# A nanobody against an Alcaligenaceae cytoplasmic protein

The starting design is a 116-residue nanobody that meets its target with all three CDRs and a little framework. The target is a cytoplasmic protein from Alcaligenaceae, or possibly one domain of it. Every structure and outcome here is computed, and no binding has been measured.

Target: MPVYRLIIKRDGRLIGHFESTAASALDDSRDIAARLPAKDGYQLSLLVADGERRLLESTPQGIRLLASENVFVSTPEGLLGGLDRHPSPQ

Starting nanobody: EVQLQASGGGLVQAGGSLRLSCAASRSLLSFIGMGWYRQAPGKQRELVASIIDSGSTEYPDSVKGRFAISRDNAENTVYLQMNSLKPEDTAVYYCNTFSKRARQFWGQGTQVTVSS

A model of the two together, with the target as the first chain:
Amino acid sequence: MPVYRLIIKRDGRLIGHFESTAASALDDSRDIAARLPAKDGYQLSLLVADGERRLLESTPQGIRLLASENVFVSTPEGLLGGLDRHPSPQ
Amino acid sequence: EVQLQASGGGLVQAGGSLRLSCAASRSLLSFIGMGWYRQAPGKQRELVASIIDSGSTEYPDSVKGRFAISRDNAENTVYLQMNSLKPEDTAVYYCNTFSKRARQFWGQGTQVTVSS
């Protein structure tokens, strides 16, 4: 299952995120988005993981993994839904 | 790469119906999301229907109750049933998919013209 990350901002300030690999993750993201409407200042962005970035160290004993993190990319508008709950000045 | 072929547009009188089709060159199971967009002259492209991998659908208020997105996984085809058409529905309609590999694909547009 893809890893999803729903970024939650309010009035331009990052509040946090929801992250999930559950089979229901897209539906859960849509449910969360419905409960945090744009009229109350919320701006939500749905991302999906596409690859990972690893930081490695070369040592005399071999390669050591220092960090690994997902690389997240934007999803199309239709994936998150909420077409009328995001009054956007675009 | 994925090829999407949209068809089914045409001229229809107000109150009429059309069904648009979008045939994909790959299994629809490779997509996490599929949708229909439209663009009228002088306007921004807008999403009018979406369906995600669970089968859950969403619509803007402007078309809710009149438009229905569906899919046929055996035929690798996404549909848009448009009922109770209005002149303001006149636009070029595009299908779009988003794959599990985080790639977005667009079909060519099909013109829908609704006369009064």

Numbering runs sequentially along each chain, with no antibody scheme. CDR2 lies against the target's helical residues L26, D27 and R30 and reaches its loop around G78 to G82. CDR1 rests on target Y4 and L79, while CDR3 covers V48, P76 and L79 and forms a salt bridge with target D50. Each mutant is built on, and compared with, the best design so far: the incumbent.

## CDR1 and the flanking loops

What do I32A and Y59V do? Binder I32 packs against target Y4 and L79, while Y59 makes no lasting contact.

Result: The mutant scores above the starting design and becomes the incumbent. A32 only grazes the target, V59 stays clear, and binder I52 gains contact with target D27. A smaller residue 32 may let CDR2 settle closer, though either substitution could be responsible.

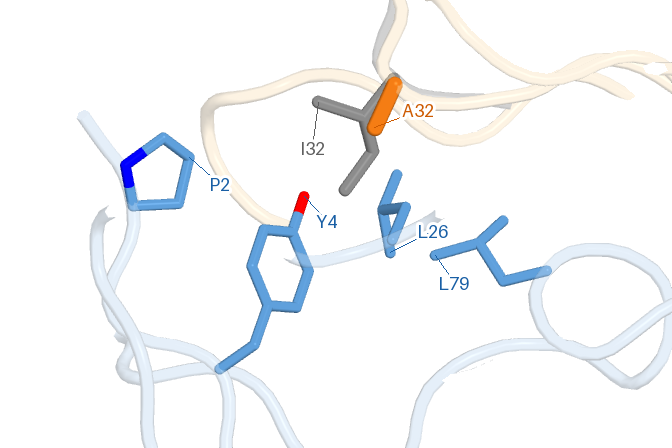
I32A beside target Y4, L26 and L79, with the old side chain gray, the new one orange and target residues blue. Only one of the repeated predictions is pictured each time, with dashes for its possible hydrogen bonds; the text goes by what most predictions agree on, which may be fewer bonds.

How about I52Y with F98N? Binder I52 rests on target L26, D27, R30 and L79, and F98 covers V48, T75, P76 and L79.

Result: The pair is predicted to be very harmful, and no reliable pose emerges. Tyrosine may crowd the helix, and small, polar asparagine is probably a poor cover for a hydrophobic patch.

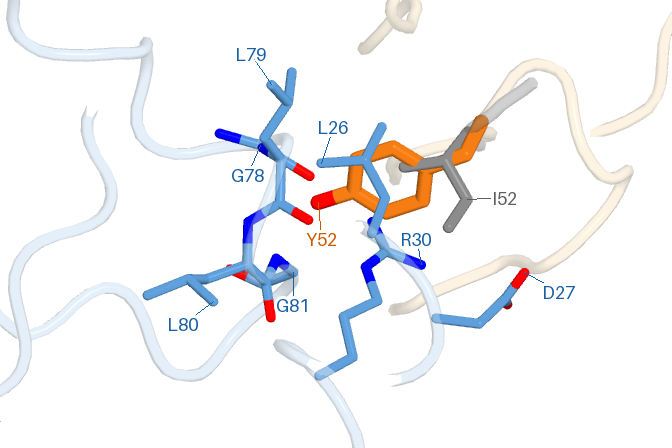
I52Y laid onto the earlier pose, near target L26, D27, R30 and L79.

What happens with S54G and Q104R? Binder S54 hydrogen-bonds to target D27, and Q104 lies against P76.

Result: This mutant is far less likely to bind, by the model, which cannot place it confidently. Losing the serine hydroxyl or putting a charge beside proline could each be costly.

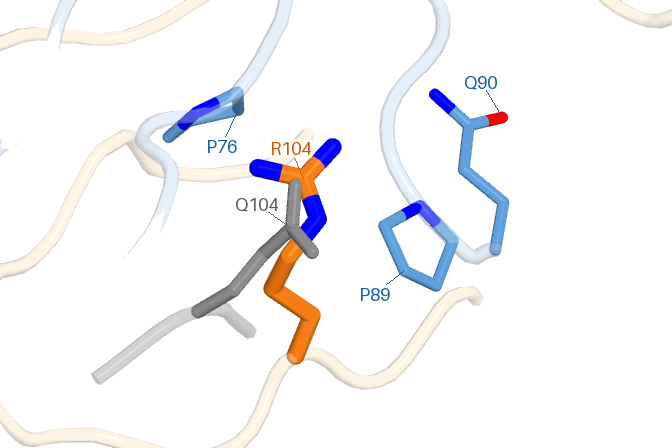
Q104R laid onto the earlier pose, near target P76, P89 and Q90.

Where do L29S and G33Y lead? Binder L29 has no stable contact, and G33 just brushes target L79.

Result: The mutant outperforms the incumbent in silico and replaces it. Y33 lies along target P76 to L79 and hydrogen-bonds to the E77 backbone. The pose shifts: binder S50 loses its hydrogen bonds, the A32 backbone and D53 engage target R30, and F98 reaches Y4. Since S29 stays off the target, the ring filling an empty spot is the likelier explanation.

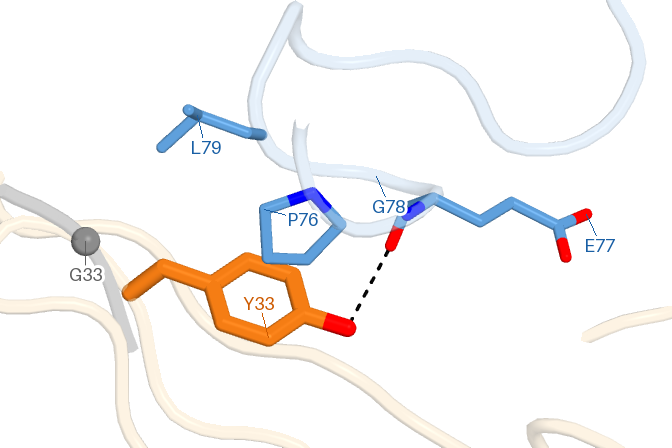
G33Y alongside target P76, E77, G78 and L79.

What about Y33S with F98E? Binder Y33 spans target P76 to L79, and F98 sits on Y4, P76 and L79.

Result: The mutant scores far below the incumbent, with no dependable pose. Both rings are gone, and burying glutamate against a nonpolar patch is probably expensive.

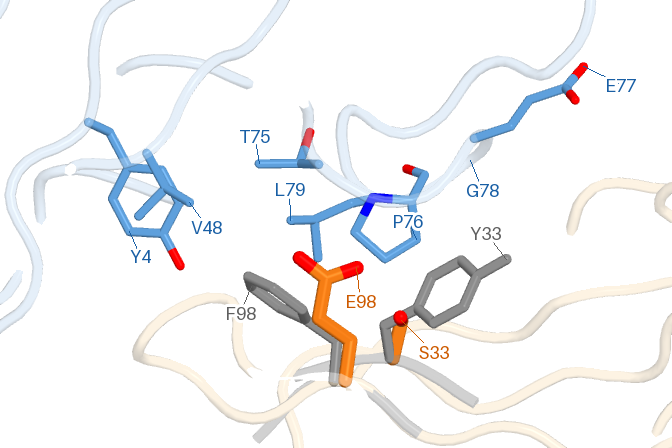
F98E and Y33S laid onto the earlier pose, near target Y4 and P76 to L79.

## CDR2 and CDR3

Do T57H and S99T matter? Neither binder residue holds a steady contact with the target.

Result: They are predicted to be helpful together, and this becomes the incumbent. Neither new residue engages the target either, so the contacts leave the gain unexplained.

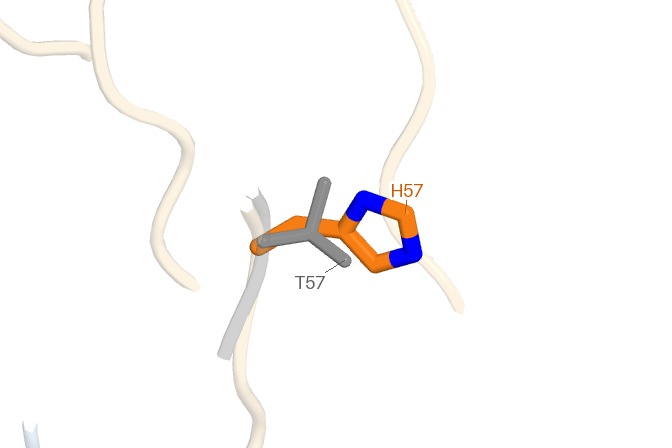
T57H, with no target residue close enough to draw.

What do D53S and A102I bring? Binder D53 forms a salt bridge with target R30 while sitting near the like-charged D27, and A102 touches P2.

Result: The mutant underperforms badly in silico and finds no convincing pose. The salt bridge may be worth more than the repulsion costs, or isoleucine may be too bulky beside P2.

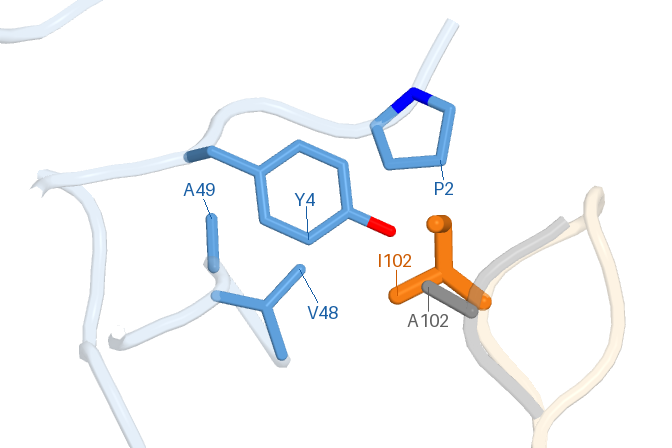
A102I laid onto the earlier pose, near target P2, Y4 and V48.

## The target's P76 to L83 loop

How do Y33A and V59L fare? Binder Y33 packs along the loop and bonds to the target's E77 backbone, while V59 skims L83.

Result: The model finds this mutant much less likely to bind. A33 reaches only target L79, L59 makes no steady contact, and the shifted pose loses the A32 bond to R30. Binder Y37 and S50 gain hydrogen bonds to the loop, which apparently cannot replace the ring.

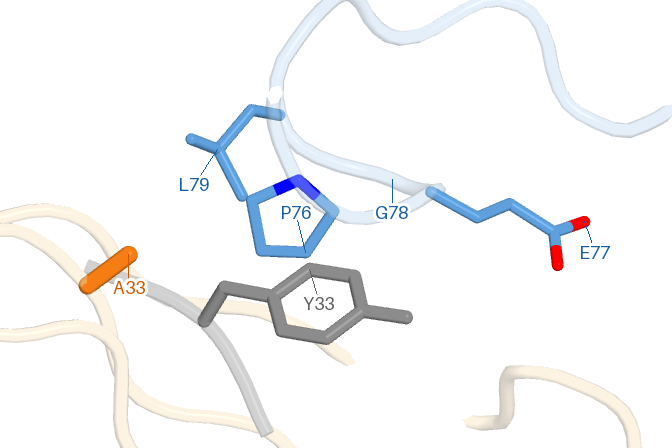
Y33A beside target P76 to L79.

What follows from S50H and E58L? Binder S50 lightly touches target E77, G78 and L83, while E58 packs on G82 and L83 and hydrogen-bonds to their backbone.

Result: The mutant lands far below the incumbent. H50 rests on target G78 and L58 on L83, but leucine's side chain cannot hydrogen-bond, a likely cost. Binder Y33 and L47 also lose their packing on target E77.

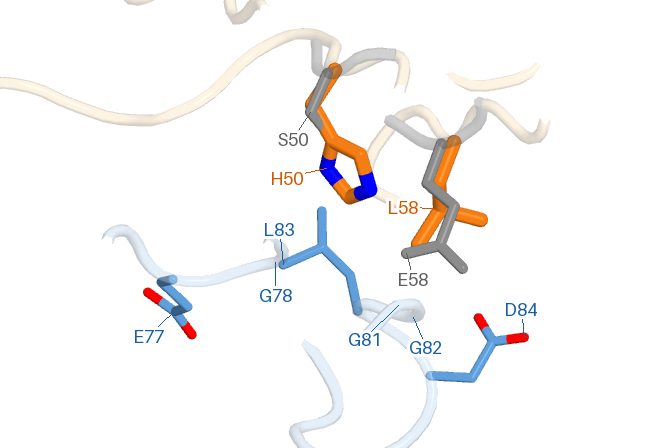
E58L and S50H near target E77, G78, G82 and L83.

And D53E with E58N? Binder D53 pairs with target R30, and E58 holds the G82 and L83 backbone.

Result: A large loss is predicted. E53 keeps its charge but loses steady contact, N58 bonds to target G81 instead, and the shifted pose breaks the Y33 bond to E77. Side-chain length seems to matter as well as polarity.

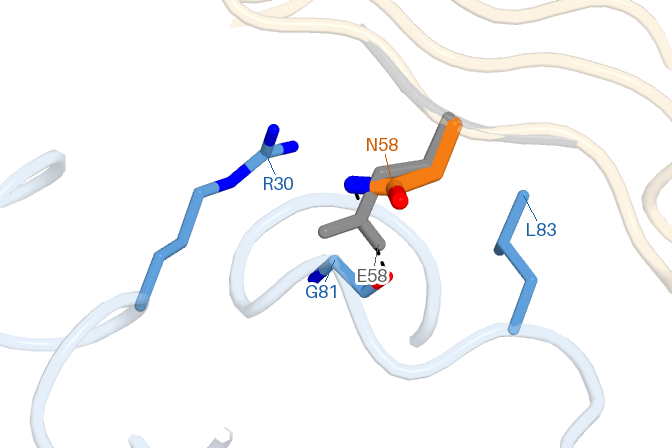
E58N near target R30, G81 and L83, with the old binder laid onto the new pose.

What do Y33W and E58Y make of this loop? Binder Y33 covers target P76 to L79, and E58 grips G82 and L83.

Result: The mutant underperforms in silico. W33 retains the bond to target E77 and packs on P76 and L79, but Y58 moves over to E77. In the shifted pose, binder A32 and I52 let go of target R30, suggesting that these larger rings pull the nanobody off the helix.

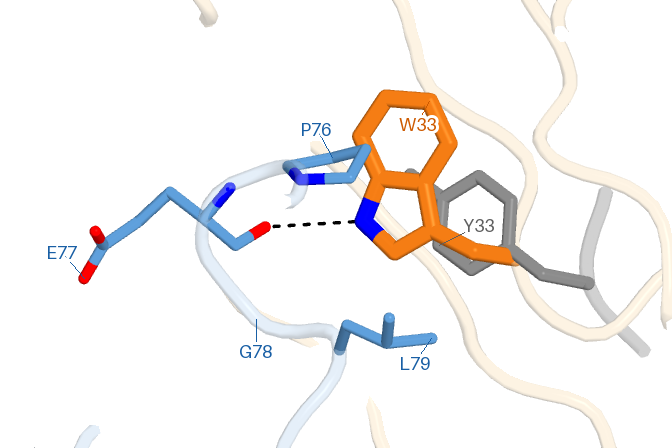
Y33W against target P76 to L79.

## Around target P2 and R30

How do V59I and A102T compare? Binder V59 grazes target L83, and A102 rests on P2.

Result: The pair is predicted to be strongly harmful. I59 has no lasting contact, while T102 spreads over target P2, Y4 and V48. The pose shifts and binder F98 loses Y4, so threonine's extra contacts may displace a more useful one.

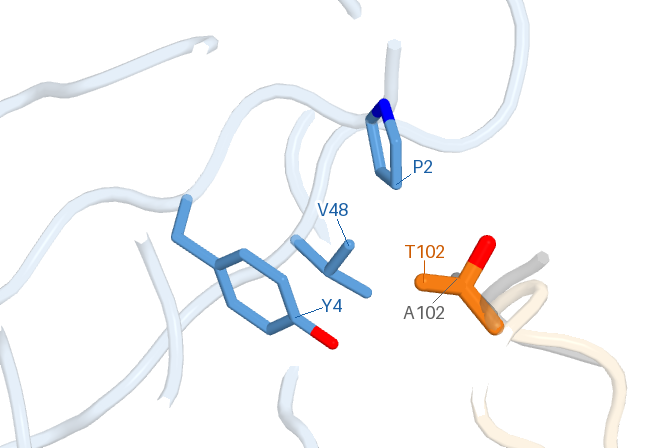
A102T beside target P2, Y4 and V48.

What if Y33W comes with A102V? Binder Y33 lines target P76 to L79, and A102 meets P2.

Result: The mutant scores far below the incumbent and has no trustworthy pose. W33 was less damaging alongside Y58, which casts suspicion on valine, a beta-branched residue like the isoleucine and threonine tried at 102.

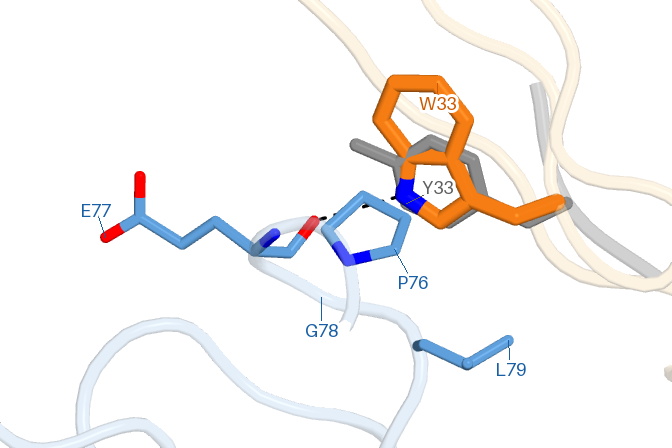
Y33W beside target P76, E77, G78 and L79.

What comes of A32P and I52L? The binder's A32 backbone bonds to target R30, and I52 packs on R30 and L79.

Result: This mutant is less likely to bind, by the model. P32 keeps the bond and adds contact with target L26, while L52 retains only L79. Isoleucine's shape may suit R30 better, or proline may constrain CDR1.

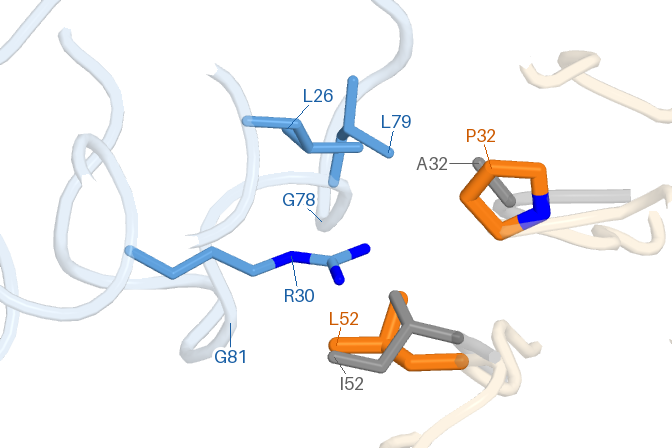
I52L and A32P near target L26, R30 and L79.

## Binder positions 33 and 58

What is the effect of Y33G and E58K? Binder Y33 and E58 hydrogen-bond to the target's loop backbone, at E77 and at G82 and L83 respectively.

Result: The mutant underperforms by a wide margin in silico. G33 hardly reaches target L79, K58 lies against R30 and G81, and the shifted pose breaks the D53 salt bridge. Losing the ring and bringing lysine next to arginine probably both hurt.

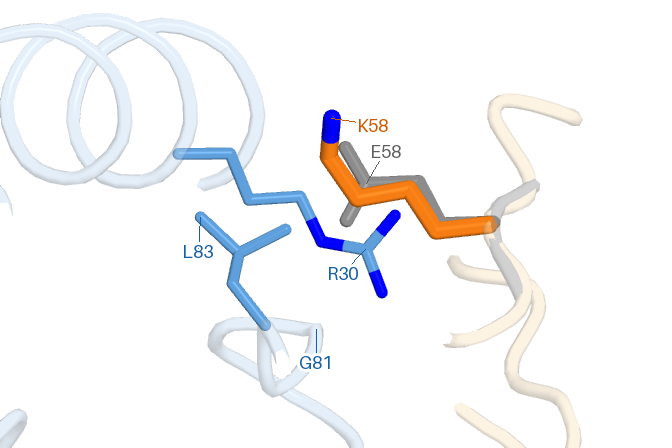
E58K near target R30, G81 and L83, with the old binder laid onto the new pose.

How about Y33Q and E58R? Again, binder Y33 lies along target P76 to L79, and E58 holds G82 and L83.

Result: The mutant scores below the incumbent. Q33 preserves the bond to target E77 but packs only on L79, and R58 swings to a salt bridge with E77 as the pose shifts. That bridge seems not to repay the lost packing and backbone bonds.

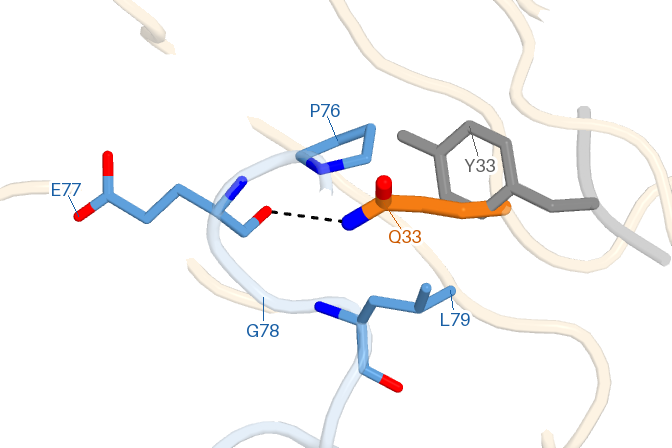
Y33Q next to target P76 to L79.

## What the target wants

The best design is the T57H and S99T mutant, which also carries L29S, I32A, G33Y and Y59V. It scores far above the start, with a confidently predicted interface.

Final nanobody: EVQLQASGGGLVQAGGSLRLSCAASRSLSSFAYMGWYRQAPGKQRELVASIIDSGSHEVPDSVKGRFAISRDNAENTVYLQMNSLKPEDTAVYYCNTFTKRARQFWGQGTQVTVSS

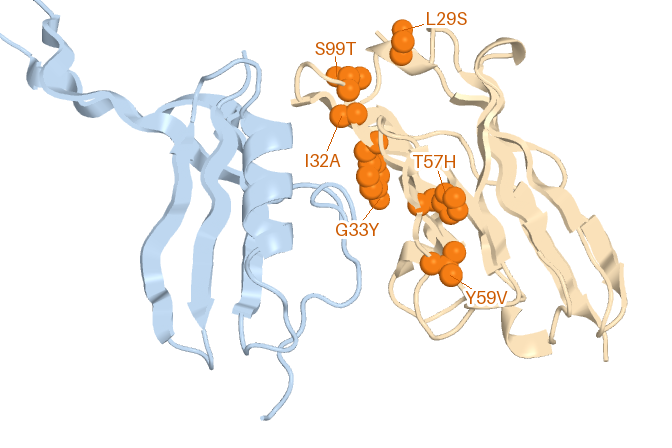
The final complex, with the target pale blue, the binder pale orange and changed side chains as orange spheres.

Substitutions came in pairs, so single-position preferences are inferences. On the target's loop, the predictions favor tyrosine at binder 33, combining broad packing with a bond to the E77 backbone, and glutamate at 58 to reach the G82 and L83 backbone. Framework L47 adds packing on target E77. At the helix, they favor binder A32, I52 and D53, which meet target R30 through a backbone bond, packing and a salt bridge. Over target Y4, P76 and L79 they favor phenylalanine at binder 98, with a small alanine at 102 beside target P2.

The predictions argue against shrinking residue 33, making 98 polar, branching 102, or replacing the acids at 53 and 58. New contacts are no guarantee of a gain when they displace those already holding the target's loop and helix.